The target was a DUF1801 domain-containing protein from Alphaproteobacteria.

Target sequence: MSDLKTQENDGDVLAYLESVPKRLDDSRVLLSLMERVSGCPPKMWGDSIVGFGAYEYTNTTGKPARWMLTGFAPRKAQMSIYVMNGFSRYKEQLERLGKHKHSVSCLYVTRLANIDLGVLEEILTDSLAQMRETYGAP

Starting nanobody, numbered sequentially along the chain: EVKLVESGGGLVQPGGSLRLSCAASGSTDDILGMGWYRQTPGKQRDLVADINIKGNAYYGDSVKGRFTISRDNTKNTVYLQMNSLKPEDTAVYYCYGYLRGFEDYWGQGTQVTVSS

Predicted complex (target, then binder):
């Protein structure tokens, strides 16, 4: 059984994004960018994540599980951008990206104006291609 | 709430081999991938290798062809087989794991020393 709090659902994406007005302009940019790059409509995942596409996998306990191909979450302090194959192979792109922080698989950006959206698109495009190849996702 | 424990480090002669292990425990259902970074004093951590839950591996340029990463999903453990070791491979090796984009976890590190 997957984590019930982070499941794909039919929540109103635009209503959610409008409820976070500080991030709304940047959220609209990411919404458009990720829909175009992924070719997938946006869907809510849990209460606060907007995801695009999905893949299926067998988790470490042998159960079927499902997760988004990419996505973002407008947070109080920053925009979280999810890159599901991780950033280990994007060192060069991250050096060109602009002002950011990142974990292994999540990018944190205070304002999209502080980064090069073309470089972000490079990362997302490659990440989506690799995730689709790995997991057989449409 | 994921804990990572490395083992297998030590002293080895140039040209030798070591096998590192990293076992994950705790709430491991959400782990999407695991891997290794290494760090020498005064330098940034460098990617060694990582491997996703499907077994697809990616290697840093300096270790490609010499190191092999593998995983056992039933034990939530990854292994790093390090062959043809060079003095330049001397570093602290850190296991890491990443979950569905929420958190990264890091081990405490294990020392690998390649010296005569």
């Amino acid at each position: 059984m997957s984590d019930l709090k982070t499941q794909e659902n039919d929540g109103d994406v635009l209503a959610y994004l409008e409820s976070v007005p500080k991030r709304l302009d940047d959220s609209r940019v990411l919404l458009s960018l990720m829909e175009r790059v992924s070719g997938c409509p946006p869907k809510m995942w849990g209460d606060s994540i907007v995801g695009f596409g999905a893949y299926e996998y067998t988790n470490t306990t042998g159960k079927p599980a499902r997760w988004m191909l990419t996505g973002f979450a407008p947070r109080k302090a920053q925009m979280s951008i999810y890159v599901m194959n991780g950033f280990s192979r994007y060192k060069e792109q991250l050096e060109r990206l602009g002002k950011h922080k990142h974990s292994v698989s999540c990018l944190y950006v205070t304002r999209l104006a502080n980064i090069d959206l073309g470089v972000l698109e490079e990362i997302l495009t490659d990440s989506l291609a690799q995730m689709r190849e790995t997991y057989g996702a449409p | 709430e994921v804990k990572l424990v490395e083992s297998g480090g030590g002293l080895v002669q140039p040209g030798g081999s070591l096998r590192l292990s990293c076992a994950a425990s705790g709430s491991t259902d959400d782990i999407l991938g695991m891997g290794w970074y290494r760090q020498t004093p005064g330098k940034q951590r460098d990617l060694v290798a990582d491997i996703n839950i499907k077994g697809n591996a990616y290697y840093g340029d300096s270790v490609k062809g010499r190191f092999t990463i593998s995983r056992d999903n039933t034990k939530n453990t990854v292994y790093l087989q390090m062959n043809s070791l060079k003095p330049e491979d001397t570093a602290v090796y850190y296991c890491y794991g990443y979950l569905r984009g929420f958190e990264d976890y890091w081990g405490q590190g294990t020392q690998v020393t390649v010296s005569s």

All structures and outcomes here were computed from structure predictions, and none was measured in an assay.

The first candidate, R100→I in the binder's CDR3, was predicted to bind much worse than the starting design. The arginine had rested against target W67, and with isoleucine the complex could not be modelled with confidence. A branched, purely hydrophobic side chain may be a poor substitute for a polar one here.

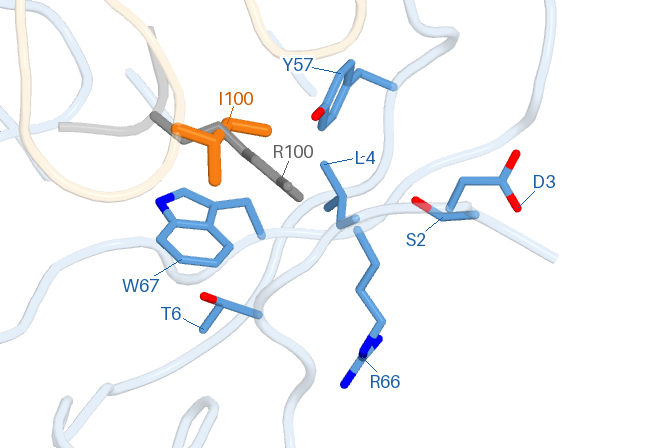
R100→I near target T6, Y57, R66 and W67, with the old side chain in gray, the new one in orange and target residues in blue. Here and below, any dashes link polar atoms that lie close in one sampled model; a bond that most other predictions lack is treated as absent in the text.

Y96→I, at the base of CDR3, was computed to be unfavorable. The tyrosine had packed against target V104, whereas the variant had no reliable pose. Isoleucine is also hydrophobic, but it may lack the reach and flat face needed to cover that valine.

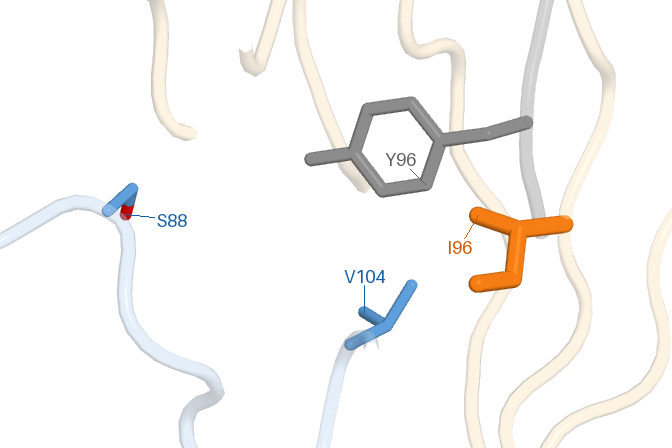
Y96→I with target S88 and V104.

With Y96→H, predicted affinity fell sharply. Histidine kept a ring, though a smaller and more polar one, and again no dependable pose emerged. Both substitutions suggested that target V104 is best met by a large, mostly nonpolar ring.

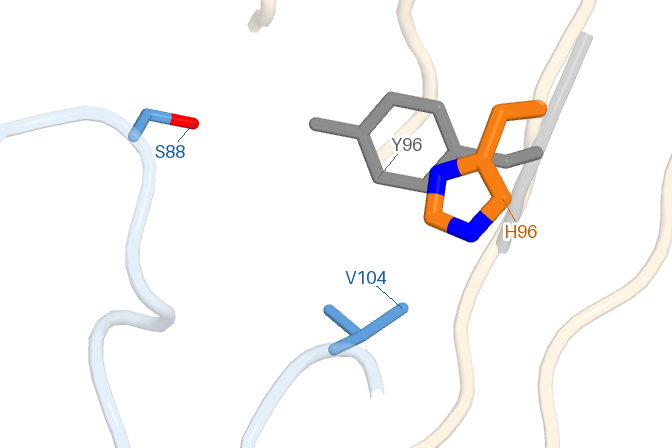
Y96→H beside target S88 and V104.

The double mutation Y58→P/D104→F was predicted to be strongly deleterious. Binder Y58, in CDR2, had lain against target S88 and R89. Binder D104, in CDR3, had touched target S103 and V104 and hydrogen-bonded to the valine's backbone. Proline can distort a strand and phenylalanine cannot make that bond, but the variant's placement was uncertain and the two effects could not be separated.

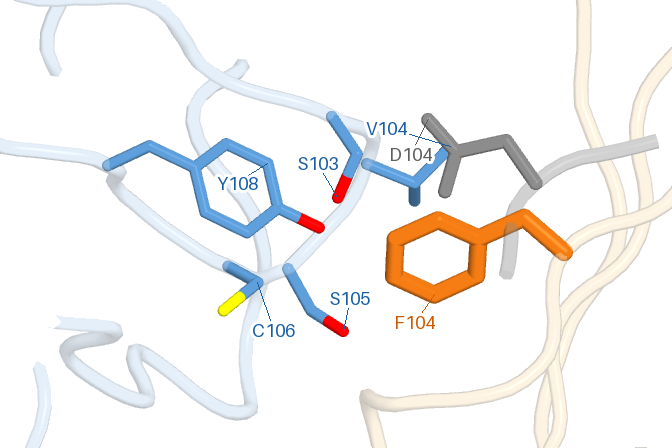
D104→F near target S103, V104 and S105.

On its own, D104→A was predicted to bind worse. Alanine still touched target V104 but lost the hydrogen bond and the contact with target S103, and binder I53 left target Y57. New hydrogen bonds from binder D29, D30 and G101 to target T60, Y57 and S105, respectively, did not compensate. The aspartate's bond to the target backbone therefore seemed worth keeping.

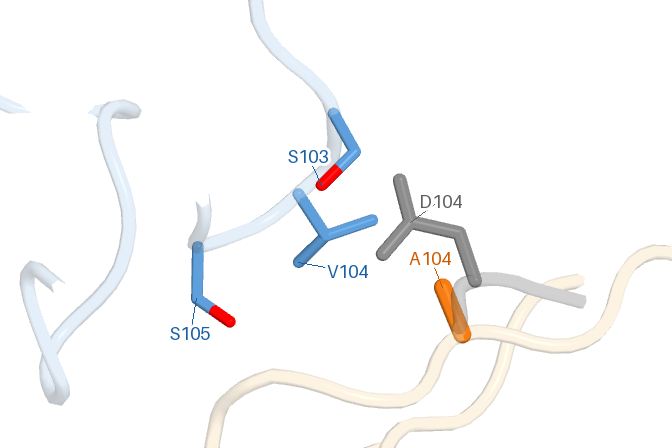
D104→A with target S103, V104 and S105.

D29→S, in CDR1, raised predicted affinity greatly and became the best design so far. The aspartate had only grazed target N59, T60 and T61. Serine hydrogen-bonded to target D3 and engaged target T60, including through a bond between the two backbones. Binder D30 also packed against and hydrogen-bonded to target Y57, and framework N73 reached target T60. A small, uncharged residue probably let the loops sit closer, and it may have removed repulsion from target D3.

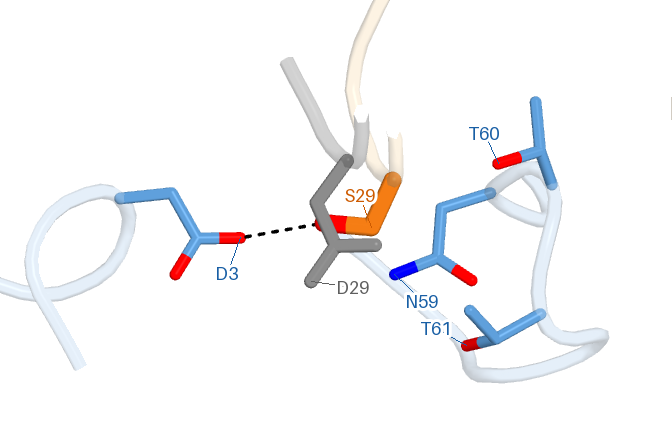
D29→S among target D3, N59, T60 and T61.

Y98→F, in CDR3, was predicted to be neutral and was not kept. Phenylalanine packed against target V104 and S105 just as tyrosine had, so the hydroxyl appeared dispensable.

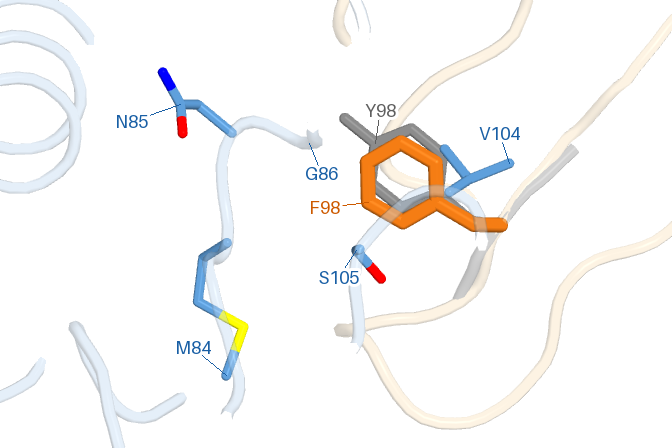
Y98→F near target M84, V104 and S105.

The CDR3 mutation G101→A was computed to be favorable and was carried forward. The glycine had brushed target Y82, M84, S105 and C106, while the alanine made no consistent contact. Its neighbors changed, however: binder R100 hydrogen-bonded to the backbone at target T6 and R66, and binder F102 packed against target M84, although binder D104 lost its packing on target S103. Alanine restricts the backbone more than glycine, so the gain plausibly came from the shape of the loop.

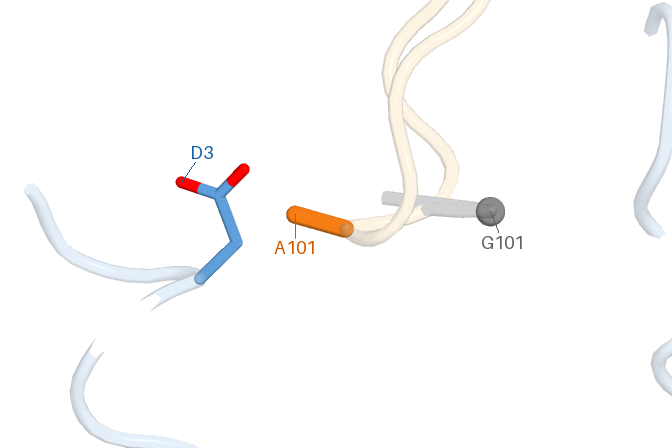
G101→A near target D3, with the old binder laid onto the new pose.

Predicted affinity dropped steeply with D50→W in CDR2. The aspartate had hydrogen-bonded to target S88, and the variant could not be placed reliably. Tryptophan probably crowded a spot suited to a short polar group, and it also removed a negative charge near target R89.

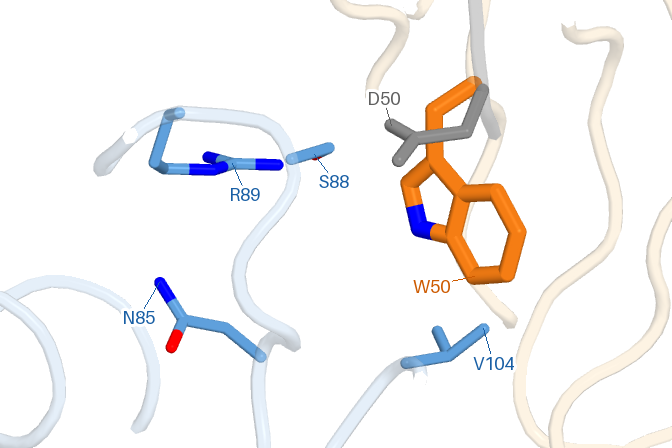
D50→W with target N85, S88 and R89, the variant laid onto the earlier design's pose.

D104→W was likewise predicted to bind far worse. The aspartate had packed against target V104 and bonded to its backbone, but tryptophan gave no trustworthy pose. As with alanine, the carboxylate was gone, and the added bulk may explain the larger penalty.

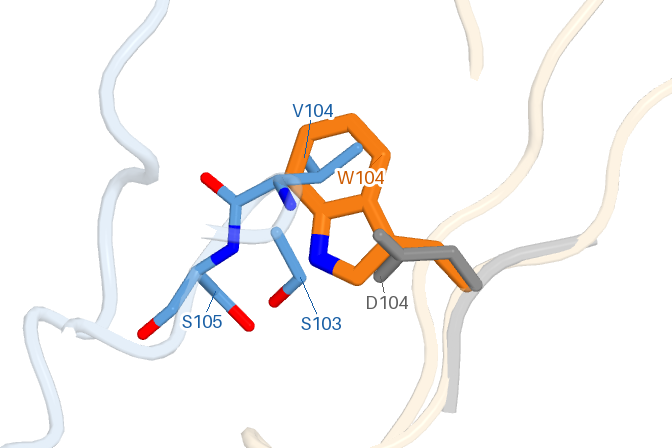
D104→W by target S103, V104 and S105, the variant laid onto the earlier design's pose.

In CDR1, T28→Y was computed to be highly unfavorable. The threonine's backbone had hydrogen-bonded to target T60, whereas tyrosine merely leaned against that residue. CDR3 shifted too: binder A101 met target Y82, M84 and S105, R100 lost its bonds to the backbone of target T6 and R66, and F102 left target M84. The large ring may have disturbed the close backbone approach of CDR1.

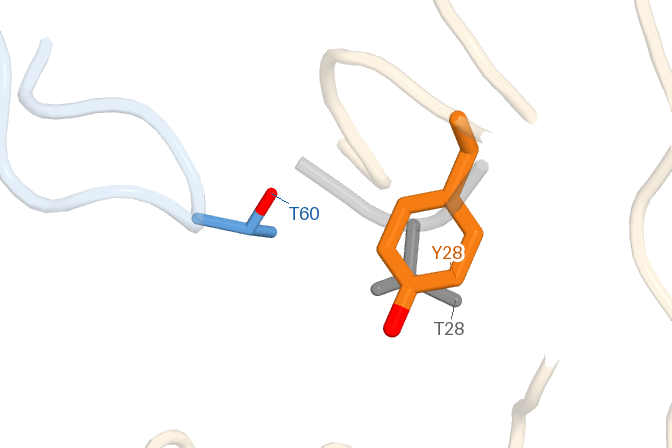
T28→Y at target T60, with the old binder laid onto the new pose.

Y58→D was predicted to weaken binding severely. The tyrosine had packed against target R89, and the aspartate variant lacked a credible pose. An acid near an arginine might look attractive, but this result suggested that the ring's broad surface mattered more than an opposite charge.

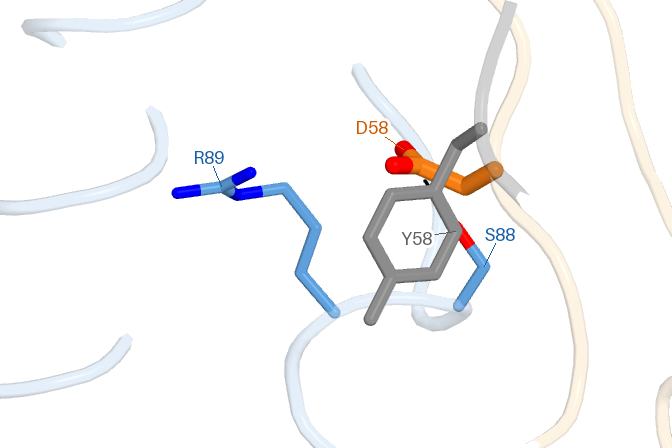
Y58→D with target S88 and R89.

Predicted affinity hardly moved with F102→L in CDR3, and phenylalanine was retained. It had packed against target W67, M68, Y82 and M84, of which leucine kept W67 and Y82. Binder L32, Y58 and Y98 gained contacts with target Y55, S88 and the N85 backbone, respectively. Meanwhile, a salt bridge from binder D46 to target K91 disappeared, as did the bonds from binder R100 to target T6 and R66. This hydrophobic patch seemed to accept an aliphatic side chain as well as a ring.

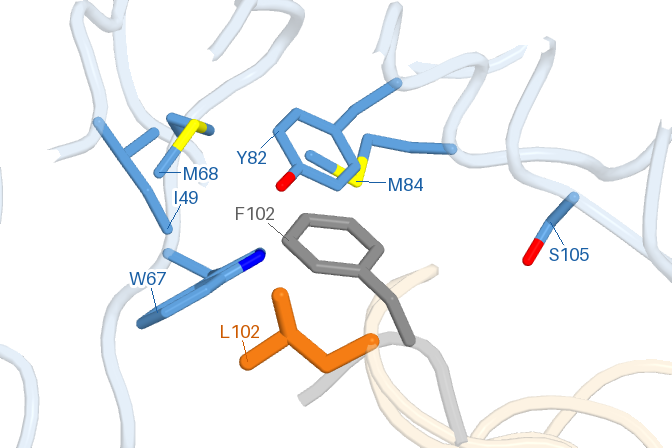
F102→L against target W67, M68, Y82 and M84.

The reversion S29→D was predicted to be strongly deleterious. Serine had been hydrogen-bonded to target T60 through the backbone, while aspartate only rested against target T61. This mirrored the earlier gain and supported the idea that a small, neutral residue lets CDR1 pair with this target loop.

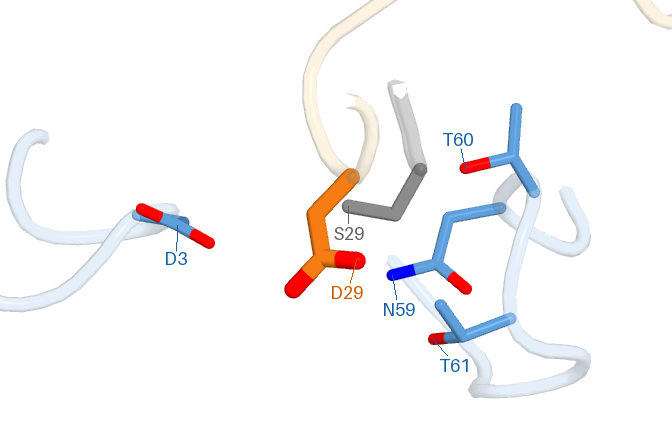
S29→D among target D3, N59, T60 and T61.

G33→I/A101→P was predicted to bind better and became the best design so far. Neither old residue had held a consistent contact, but I33 in CDR1 packed against target N85, and P101 in CDR3 against target W67. Binder Y98 and R100 gained hydrogen bonds to target W67 and Y57, respectively, and F102 reached target C106. Binder Y98 and D104 stopped packing on target V104, and R100 lost a backbone bond to target W67. Added nonpolar surface and a stiffer CDR3 could both have helped, but neither mutation was tried alone.

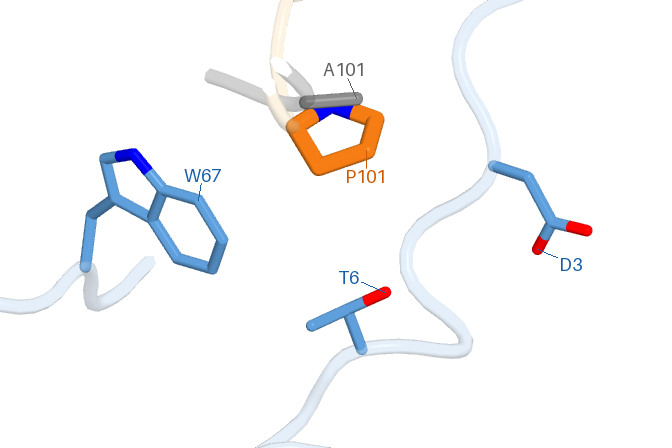
A101→P near target D3, T6 and W67.

Y58→F was computed to make little difference and was not adopted. Phenylalanine kept the packing against target R89, and framework Y37 gained a hydrogen bond to target S88. Set beside the aspartate result, this pointed to the ring, rather than the hydroxyl, as the useful part of the tyrosine.

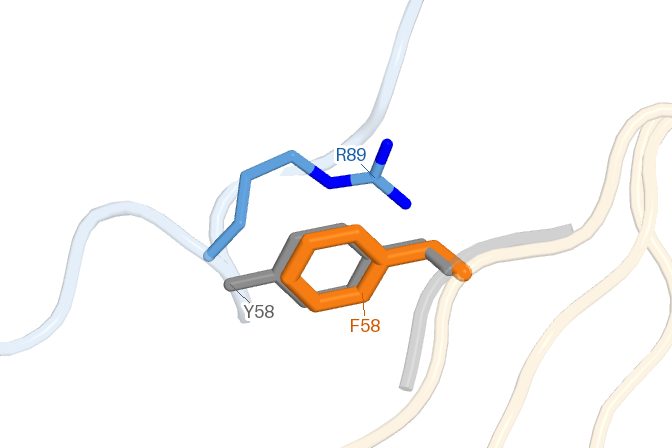
Y58→F against target R89.

With D104→Y, predicted affinity fell a long way. The aspartate had hydrogen-bonded to target S103 and the backbone of target V104, and the variant's binding mode was left unresolved. Even a ring carrying a hydroxyl apparently could not replace the compact carboxylate.

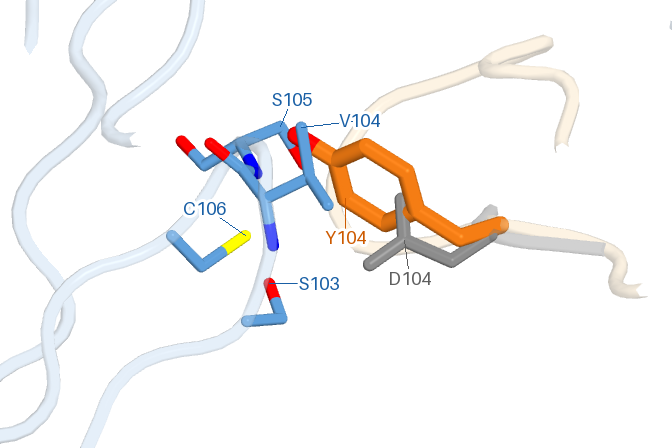
D104→Y by target S103, V104 and S105, the variant laid onto the earlier design's pose.

The CDR3 combination Y98→F/L99→V/R100→N was predicted to be beneficial and was kept. F98 gave up the tyrosine's hydrogen bond to target W67 and packed against target M84 and V104 as well as S105. Position 99 made no lasting contact before or after. N100 lost the arginine's contacts with target L4, T6 and R66, but stayed against W67 and hydrogen-bonded to Y55 as well as Y57. Elsewhere, binder D30, L32 and N56 gained contacts with target L4, Y55 and T134, respectively, while binder I33, I53 and F102 left target N85, Y57 and M68. Given the isoleucine result, hydrogen bonding at position 100 may matter more than length or charge. No single mutation could be credited, however, and Y98→F alone had been neutral in an earlier design.

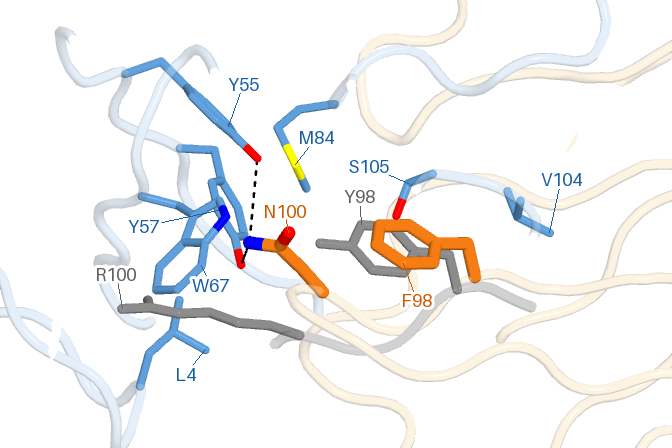
R100→N and Y98→F with target Y55, Y57, W67, M84, V104 and S105.

That candidate was the best overall, with a confidently modelled interface and a predicted affinity far above that of the start. Relative to the starting design, it carried D29→S/G33→I/Y98→F/L99→V/R100→N/G101→P.

Final sequence: EVKLVESGGGLVQPGGSLRLSCAASGSTSDILIMGWYRQTPGKQRDLVADINIKGNAYYGDSVKGRFTISRDNTKNTVYLQMNSLKPEDTAVYYCYGFVNPFEDYWGQGTQVTVSS

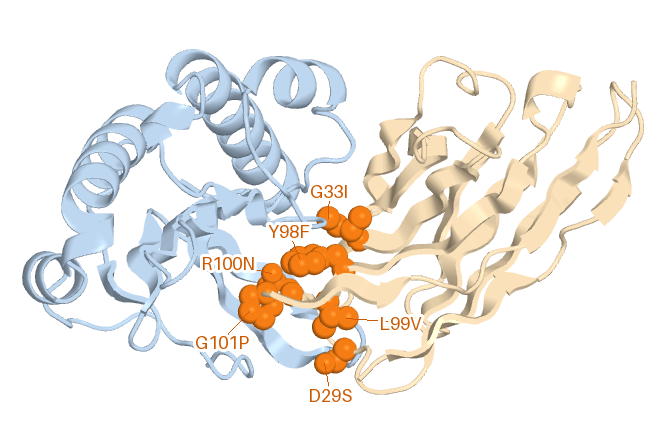
The whole final complex, with the target in pale blue, the binder in pale orange and the side chains that differ from the start as orange spheres.

Overall, the predictions favored a CDR1 whose backbone could hydrogen-bond to target T60, with small, uncharged side chains at binder positions 28 and 29. Around target S88 and R89, they favored aspartate at binder position 50 and an aromatic ring at 58. The target's V104 loop was best served by tyrosine at binder position 96, either tyrosine or phenylalanine at 98, and an aspartate at 104 bonding to the target backbone. Near target Y55, Y57, W67 and Y82, the preferred CDR3 had a polar residue at 100, something less flexible than glycine at 101, and phenylalanine or leucine at 102. The changes to avoid, according to the predictions, were bulky rings at binder positions 28, 50 and 104, loss of the carboxylate at 104, aspartate at 29 or 58, isoleucine or histidine at 96, and isoleucine at 100.